The antibody in this series covered a patch of bacterial thioredoxin made up of the active-site loop with its exposed tryptophan, the start of the following helix, and neighboring loops and helical turns. All structures and binding effects described here were computed by a predictive model, and none was measured at the bench.

Target: MSDLIKHATEKTFEAEVLKSELPVLVDYWAPWCGPCKAIAPLLEEASRDYEGRIHVVKVDVQDHPEVAAKFGIRGIPTLMVFKNGEAVATKVGAVNKTQLTGFIDESI

Starting antibody Fv: VH: QVQLQQSGPRLVRPSQTLSLTCAISGDSVSDSDVDWSWIRQSPSRGLEWLGRTFYFNPWDDDYAVSVKSRITVNPDTSRNQFTLQLNSVTPEDTALYYCARGTYSEIFGGPYFDYWGQGTLVTVSS VL: QSALTQPASVSGSPGQSITISCTGTSSDGIFRDLVSWYQQHPDKAPKVLLYEATKRASGVSSRFSGSKSGNTASLTISGLQAEDQADYHCSSPGRDPQIVFGGGTKLTVL

Predicted structure:
Amino acid sequence: MSDLIKHATEKTFEAEVLKSELPVLVDYWAPWCGPCKAIAPLLEEASRDYEGRIHVVKVDVQDHPEVAAKFGIRGIPTLMVFKNGEAVATKVGAVNKTQLTGFIDESI
Amino acid sequence: QVQLQQSGPRLVRPSQTLSLTCAISGDSVSDSDVDWSWIRQSPSRGLEWLGRTFYFNPWDDDYAVSVKSRITVNPDTSRNQFTLQLNSVTPEDTALYYCARGTYSEIFGGPYFDYWGQGTLVTVSS
Amino acid sequence: QSALTQPASVSGSPGQSITISCTGTSSDGIFRDLVSWYQQHPDKAPKVLLYEATKRASGVSSRFSGSKSGNTASLTISGLQAEDQADYHCSSPGRDPQIVFGGGTKLTVL
Repeated sequence: MSDLIKHATEKTFEAEVLKSELPVLVDYWAPWCGPCKAIAPLLEEASRDYEGRIHVVKVDVQDHPEVAAKFGIRGIPTLMVFKNGEAVATKVGAVNKTQLTGFIDESI
Repeated sequence: QVQLQQSGPRLVRPSQTLSLTCAISGDSVSDSDVDWSWIRQSPSRGLEWLGRTFYFNPWDDDYAVSVKSRITVNPDTSRNQFTLQLNSVTPEDTALYYCARGTYSEIFGGPYFDYWGQGTLVTVSS
Repeated sequence: QSALTQPASVSGSPGQSITISCTGTSSDGIFRDLVSWYQQHPDKAPKVLLYEATKRASGVSSRFSGSKSGNTASLTISGLQAEDQADYHCSSPGRDPQIVFGGGTKLTVL
């Protein structure tokens, strides 16, 4: 069910996100973050609905704070879309399904 | 203003279930901006967070691994309260139990506990 | 999983400033400042003083201030008063448990 979503680390972030041929939706999260858990089912749904159009990647920022620092993450959850190795859109805070799909569609 | 009022028995025998209730006024247990925790305090271990329930649509919960196999925290929207159930208690579970509301800062800076119940000293002994 | 270490006790005289440390907090990244402080008088529930390391909760006197350097957060009480005699606890998010408390510091006002 969740094998479409990858969990990137400091060591795998470049390959899984920056060098991806598809746009990548990155979710920056932490285990203690209640609002992060609220959007997790929406991300699972999006990974299926957008299969072949985007990749969905999660980064645990408690384990990998250096990735969050590199991209200026100041709060969680944060969603960020990468295209061709560059961050092109950022959404801070929990989202509902309409907001999530709108964010993805506007970012392609 | 938010108030948390605890109730429940103060003596529980070993192997039984410890059950406590935290009644909420001035807020809703389904308030999606907060979470609802149980925290206990003993001289040997100090303050120890046990678990929480929260409504970030849907309901979910988190438990400390030390008690995860024995604990349940349940909301009750009809009575505007939440409960602690801790199964199979031992004398090591003797502690002062608090309920608390966890709230988040503007930048999602992580929860801090802004309202606490009055505390219930629970003794586990034969 | 990390323990938060506080001194077991500190003392000060009325009018002085004292500082209570809390070591073991995150030193880098976005979670560096996720520390909260609680005051607990005898036989009473804890009451939040500070959150995000330095921000005062509503109604908390400006005599209470916080700072963070590296993996150590500090609570400073200036203009010490008799009613400040209490236990003080720090807390931060963790992985397991998701919330961690320090061992507590007993403040004695001489």

Antibody residues carry HC (heavy chain) or LC (light chain) and are numbered sequentially along each chain; residues without a prefix belong to thioredoxin. At the start, HC P111, LC F31, LC L34 and LC P93 surrounded W32. HC D60 and HC D62 formed salt bridges with K37, as did LC R95 with D63. Each round was built on, and compared with, the current lead.

Round 1 combined HC F108L in CDR-H3 with LC G94Q in CDR-L3. The phenylalanine had grazed W32 and I76, and the glycine W32 and Q62. The pair ranked worse and was dropped. No reliable binding pose emerged, so contacts could not explain the result or single out either mutation.

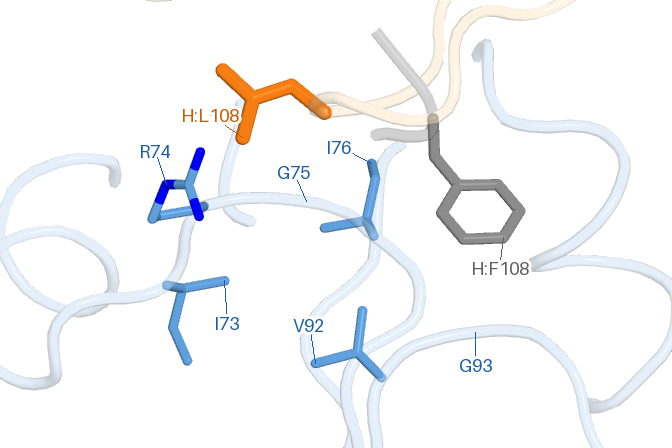
HC F108L laid onto the earlier pose near I73–I76, with the old side chain gray, the new one orange and target residues blue. Dashes in these pictures mark polar contacts in a single prediction; the text counts only contacts that most of the models share.

Round 2 tested LC I30G, removing a CDR-L1 side chain that rested against R74. The ranking hardly moved, and the isoleucine stayed. Glycine made no lasting target contact, which suggested that this packing had contributed little.

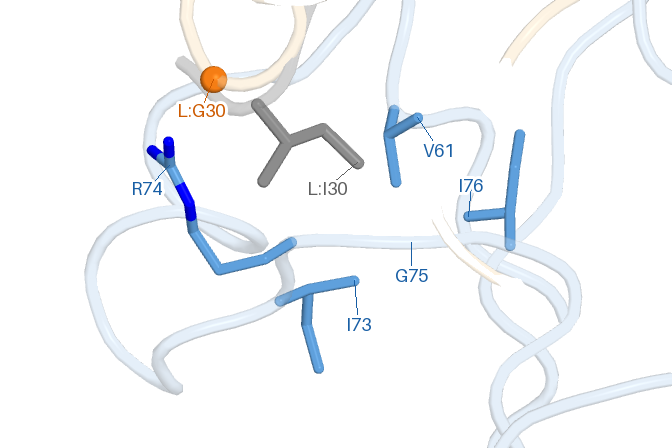
LC I30G near V61 and R74.

In round 3, HC F108V replaced the ring that brushed W32 and I76 with a small branched group. It was computed to be neutral and was not kept. Valine only skimmed R74, apparently trading one marginal contact for another.

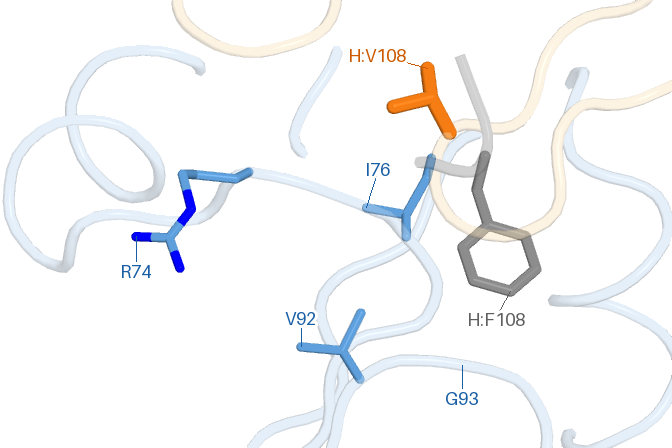
HC F108V with R74, I76, V92 and G93.

Round 4 exchanged the same loosely placed phenylalanine for a larger aromatic, HC F108W. This variant outperformed the start in silico and became the current lead. Tryptophan lay against R74 and G75, its broad indole probably reaching loop surface that phenylalanine and valine could not cover.

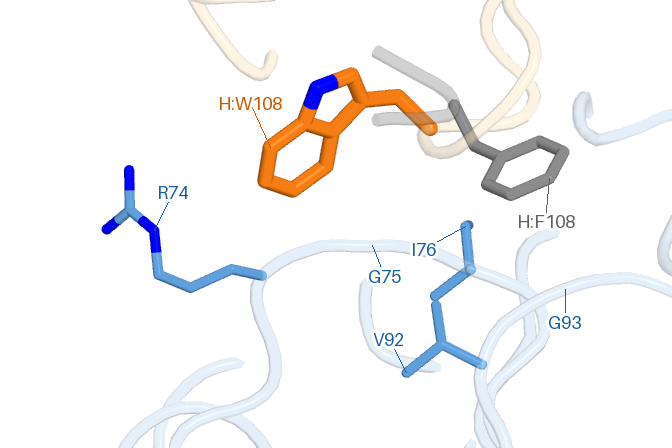
HC F108W beside R74, G75 and I76.

Round 5 introduced LC L34W in CDR-L1, where leucine leaned on W32. There was no clear predicted change, so leucine remained. Tryptophan also met W32, but the pose shifted: HC F54 reached G34, while HC W108 left G75 and HC G109 lost a backbone hydrogen bond to I76. These changes may have offset one another.

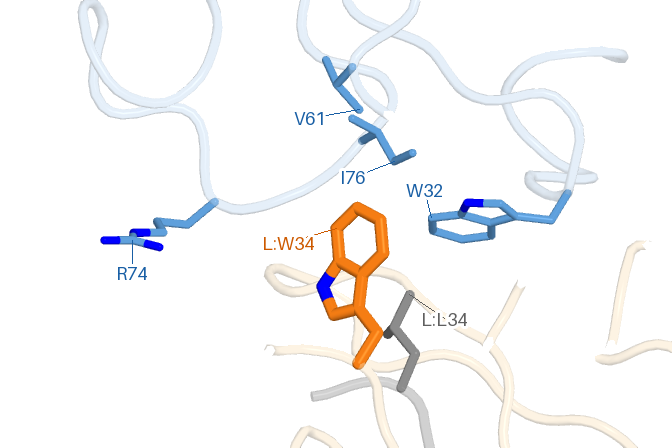
LC L34W with W32, V61, R74 and I76.

Round 6, HC G110S, added a small side chain where CDR-H3 lightly touched W32. The result was a predicted gain, and it was carried forward. Serine settled against W32 and HC W108 extended to I76. This closer fit seemingly outweighed losing the HC G109 backbone bond to I76 and the LC F31 contact with V61.

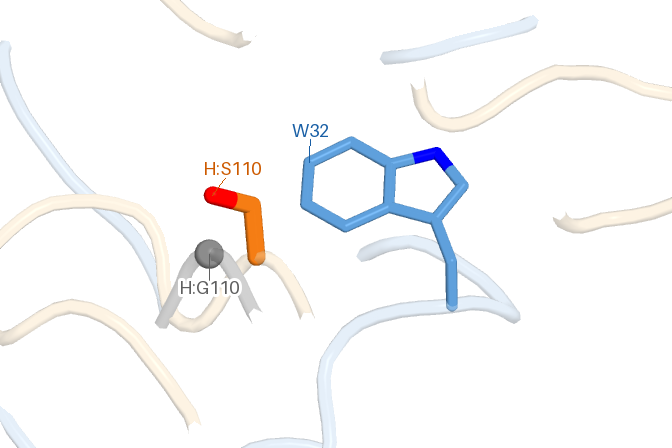
HC G110S next to W32.

Round 7 paired HC P111Y with LC D28F. The CDR-H3 proline had sat against W32, whereas the CDR-L1 aspartate had no regular partner. The variant underperformed in silico and was set aside. Neither new ring engaged the target steadily, and the pose moved. HC R52 and LC F31 gained contacts with W32, but HC S110 left it, HC F56 left K37, and HC I107 lost its backbone bond to I76. Removing the rigid proline may have unsettled CDR-H3, although the mutations were not separated.

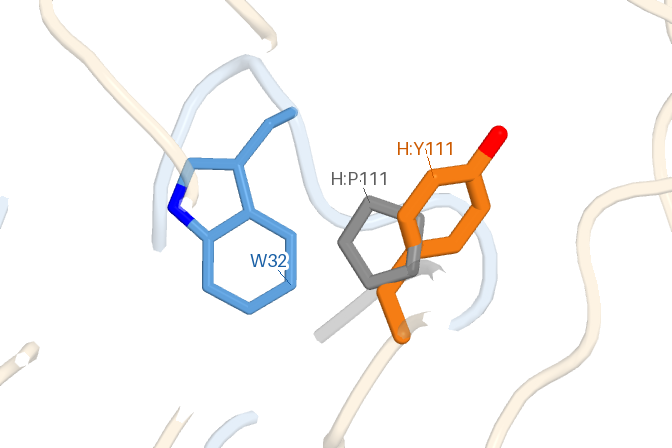
HC P111Y near W32, with the old binder laid onto the new pose.

Round 8 made HC G109L at a CDR-H3 glycine whose backbone was hydrogen-bonded to that of G34. It ranked far worse, and glycine was retained. Leucine reached I76, but in a shifted pose where HC F54 and HC F56 no longer held K37. The loop likely needed glycine's small size or backbone freedom to sit so close to the target.

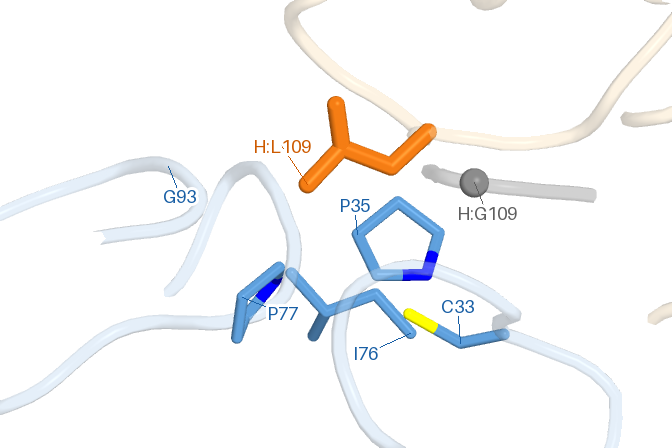
HC G109L among C33, P35, I76 and P77.

In round 9, LC R95Q neutralized a CDR-L3 arginine that had paired with D63 and hydrogen-bonded to the Q62 backbone. The variant ranked level with the current lead, which stood. Glutamine hydrogen-bonded to D63 and lay against Q62, while LC F31 picked up W32, plausibly compensating for the salt bridge.

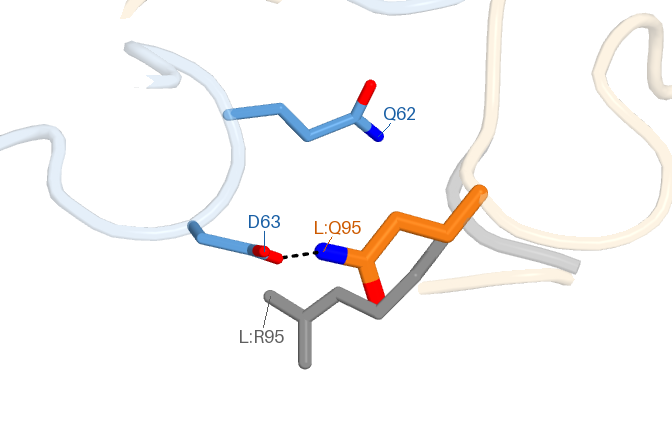
LC R95Q facing Q62 and D63.

Round 10 joined HC R52H to HC S110K. The CDR-H2 arginine had bonded to the P31 backbone while lying near the like-charged K37, and the serine had contacted W32. A large predicted loss followed, and both mutations were discarded. The variant had no dependable pose. A long, charged lysine might have fitted poorly beside W32, but either mutation could have been responsible.

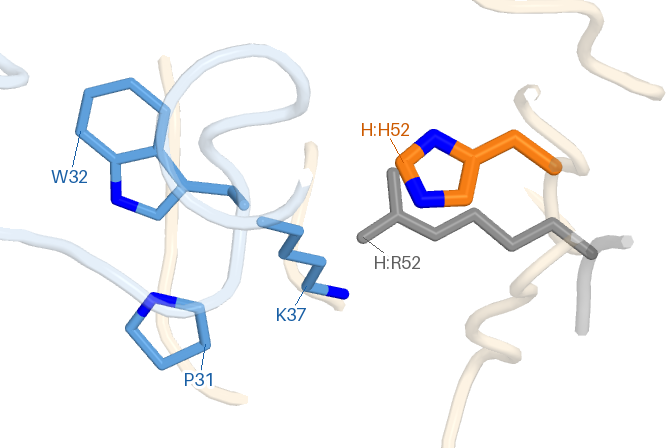
HC R52H with P31, W32 and K37.

Round 11 tried LC D28Y on the aspartate that lacked a steady target contact. The computed effect was negligible, so it was not adopted. Tyrosine found P65 while LC Q98 lost P31, perhaps an even exchange.

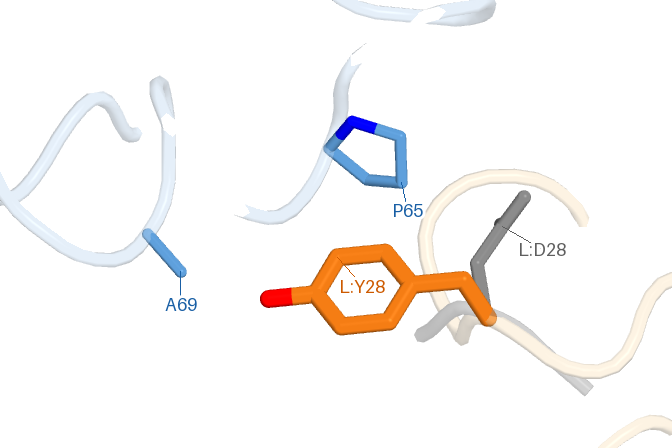
LC D28Y near P65 and A69.

Round 12 brought LC Q98L, at a CDR-L3 glutamine lying against P31 and W32. It was computed to be favorable and entered the current lead. Leucine kept only the P31 contact, so broader coverage was not the explanation. A nonpolar side chain may simply have suited the proline ring better than an amide, which is costly to take out of water.

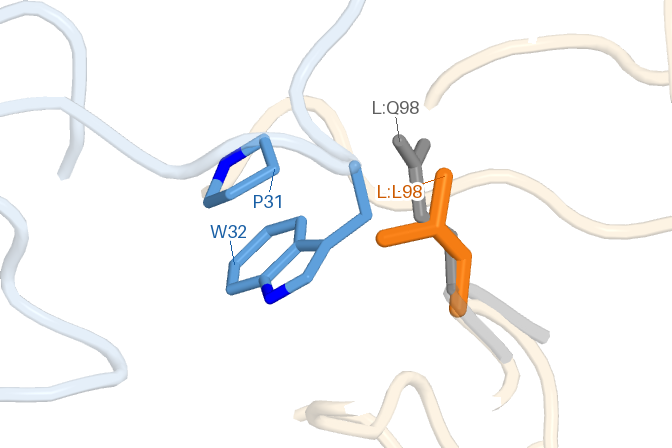
LC Q98L beside P31 and W32.

Round 13 combined HC F56M with LC L34V. The CDR-H2 phenylalanine had covered G34, K37 and A38, and the leucine had touched W32. Together they ranked better, and both were kept. Methionine made no persistent contact, valine only brushed W32, and HC R52 lost its bond to P31, while LC L98 gained W32. Packing around W32 may have relaxed, but the contacts explained the result poorly, and neither mutation could be credited alone.

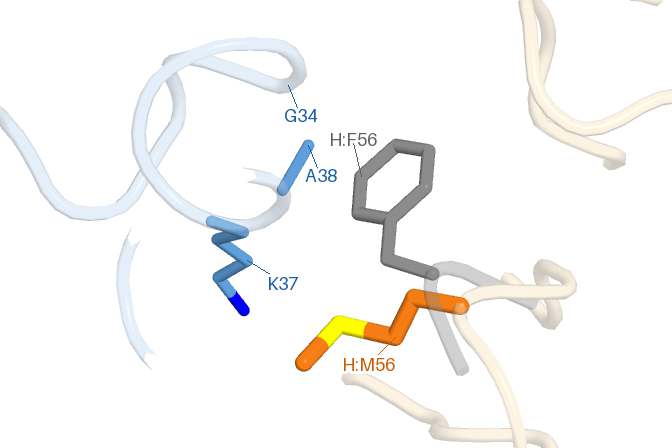
HC F56M with G34, K37 and A38.

Round 14, LC R95G, removed the side chain that formed the salt bridge with D63. Predicted binding was essentially unchanged, and arginine stayed. Glycine merely grazed Q62. Taken with the glutamine result, this implied that the bridge added little, as is common for charge pairs exposed to water.

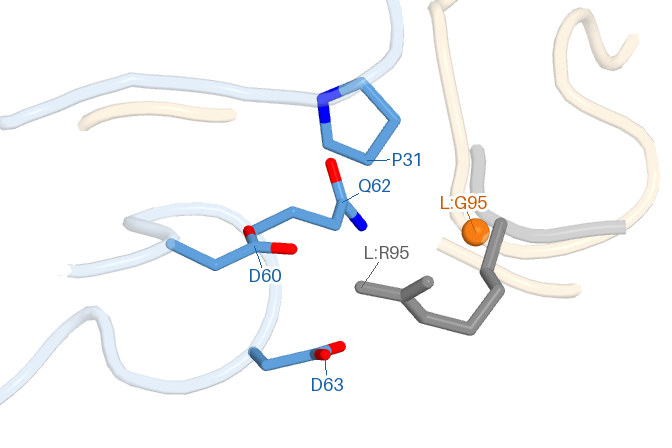
LC R95G near P31, Q62 and D63.

In round 15, HC W108S removed the indole that spanned W32, R74, G75 and I76. It was computed to be strongly unfavorable and was rejected. Serine formed a backbone hydrogen bond with I76, but the bonds from HC I107 to I76 and from HC G109 to G34 disappeared. Since valine had earlier matched phenylalanine, size alone seemed an incomplete explanation; the indole probably both covered the surface and positioned the adjoining backbone.

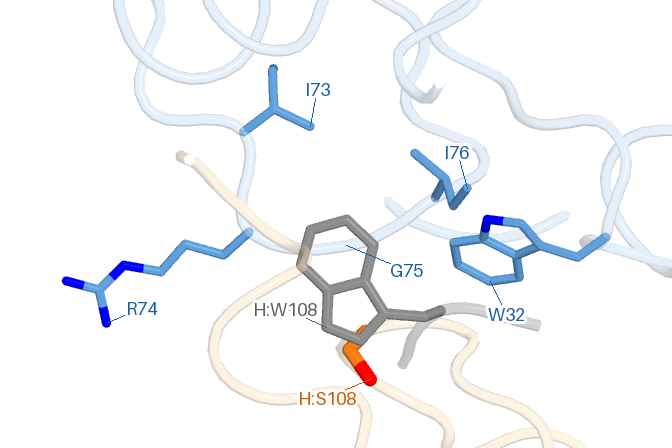
HC W108S with W32 and I73–I76.

The best design overall came from round 13. It carried HC F56M, HC F108W, HC G110S, LC L34V and LC Q98L, ranked far better than the start, and had a confidently predicted interface.

Final design: VH: QVQLQQSGPRLVRPSQTLSLTCAISGDSVSDSDVDWSWIRQSPSRGLEWLGRTFYMNPWDDDYAVSVKSRITVNPDTSRNQFTLQLNSVTPEDTALYYCARGTYSEIWGSPYFDYWGQGTLVTVSS VL: QSALTQPASVSGSPGQSITISCTGTSSDGIFRDVVSWYQQHPDKAPKVLLYEATKRASGVSSRFSGSKSGNTASLTISGLQAEDQADYHCSSPGRDPLIVFGGGTKLTVL

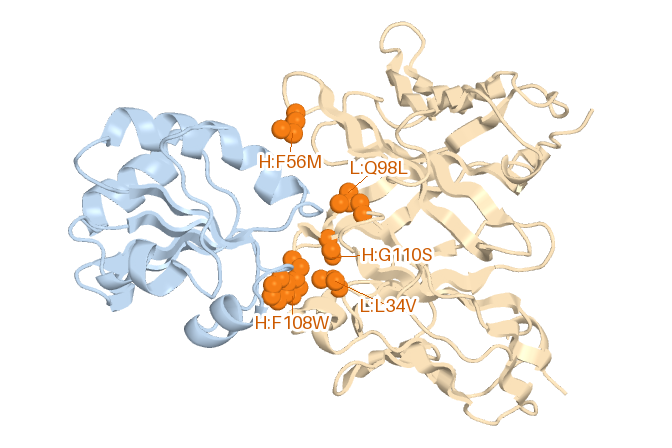
The whole final complex, with thioredoxin pale blue, the antibody pale orange and side chains that differ from the start as orange spheres.

The predictions favored a binder that enclosed W32 and laid CDR-H3 along the R74–I76 loop. That meant tryptophan at HC 108, glycine at HC 109 and a small serine at HC 110, with backbone hydrogen bonds to I76 and G34. HC P111, LC F31, LC P93 and a nonpolar leucine at LC 98 completed the enclosure. On the helix, HC Y104 covered G34 and P35, while HC F54 and HC D62 met K37, although these positions were never varied.

The clearest things to avoid were bulk at HC 109 and a small polar replacement for HC W108. Lysine at HC 110, tyrosine at HC 111 and histidine at HC 52 were suspect, but appeared only in paired mutations. LC 30 and LC 95 tolerated losing their side chains, so the predictions rewarded a close fit at the center more than these outlying contacts.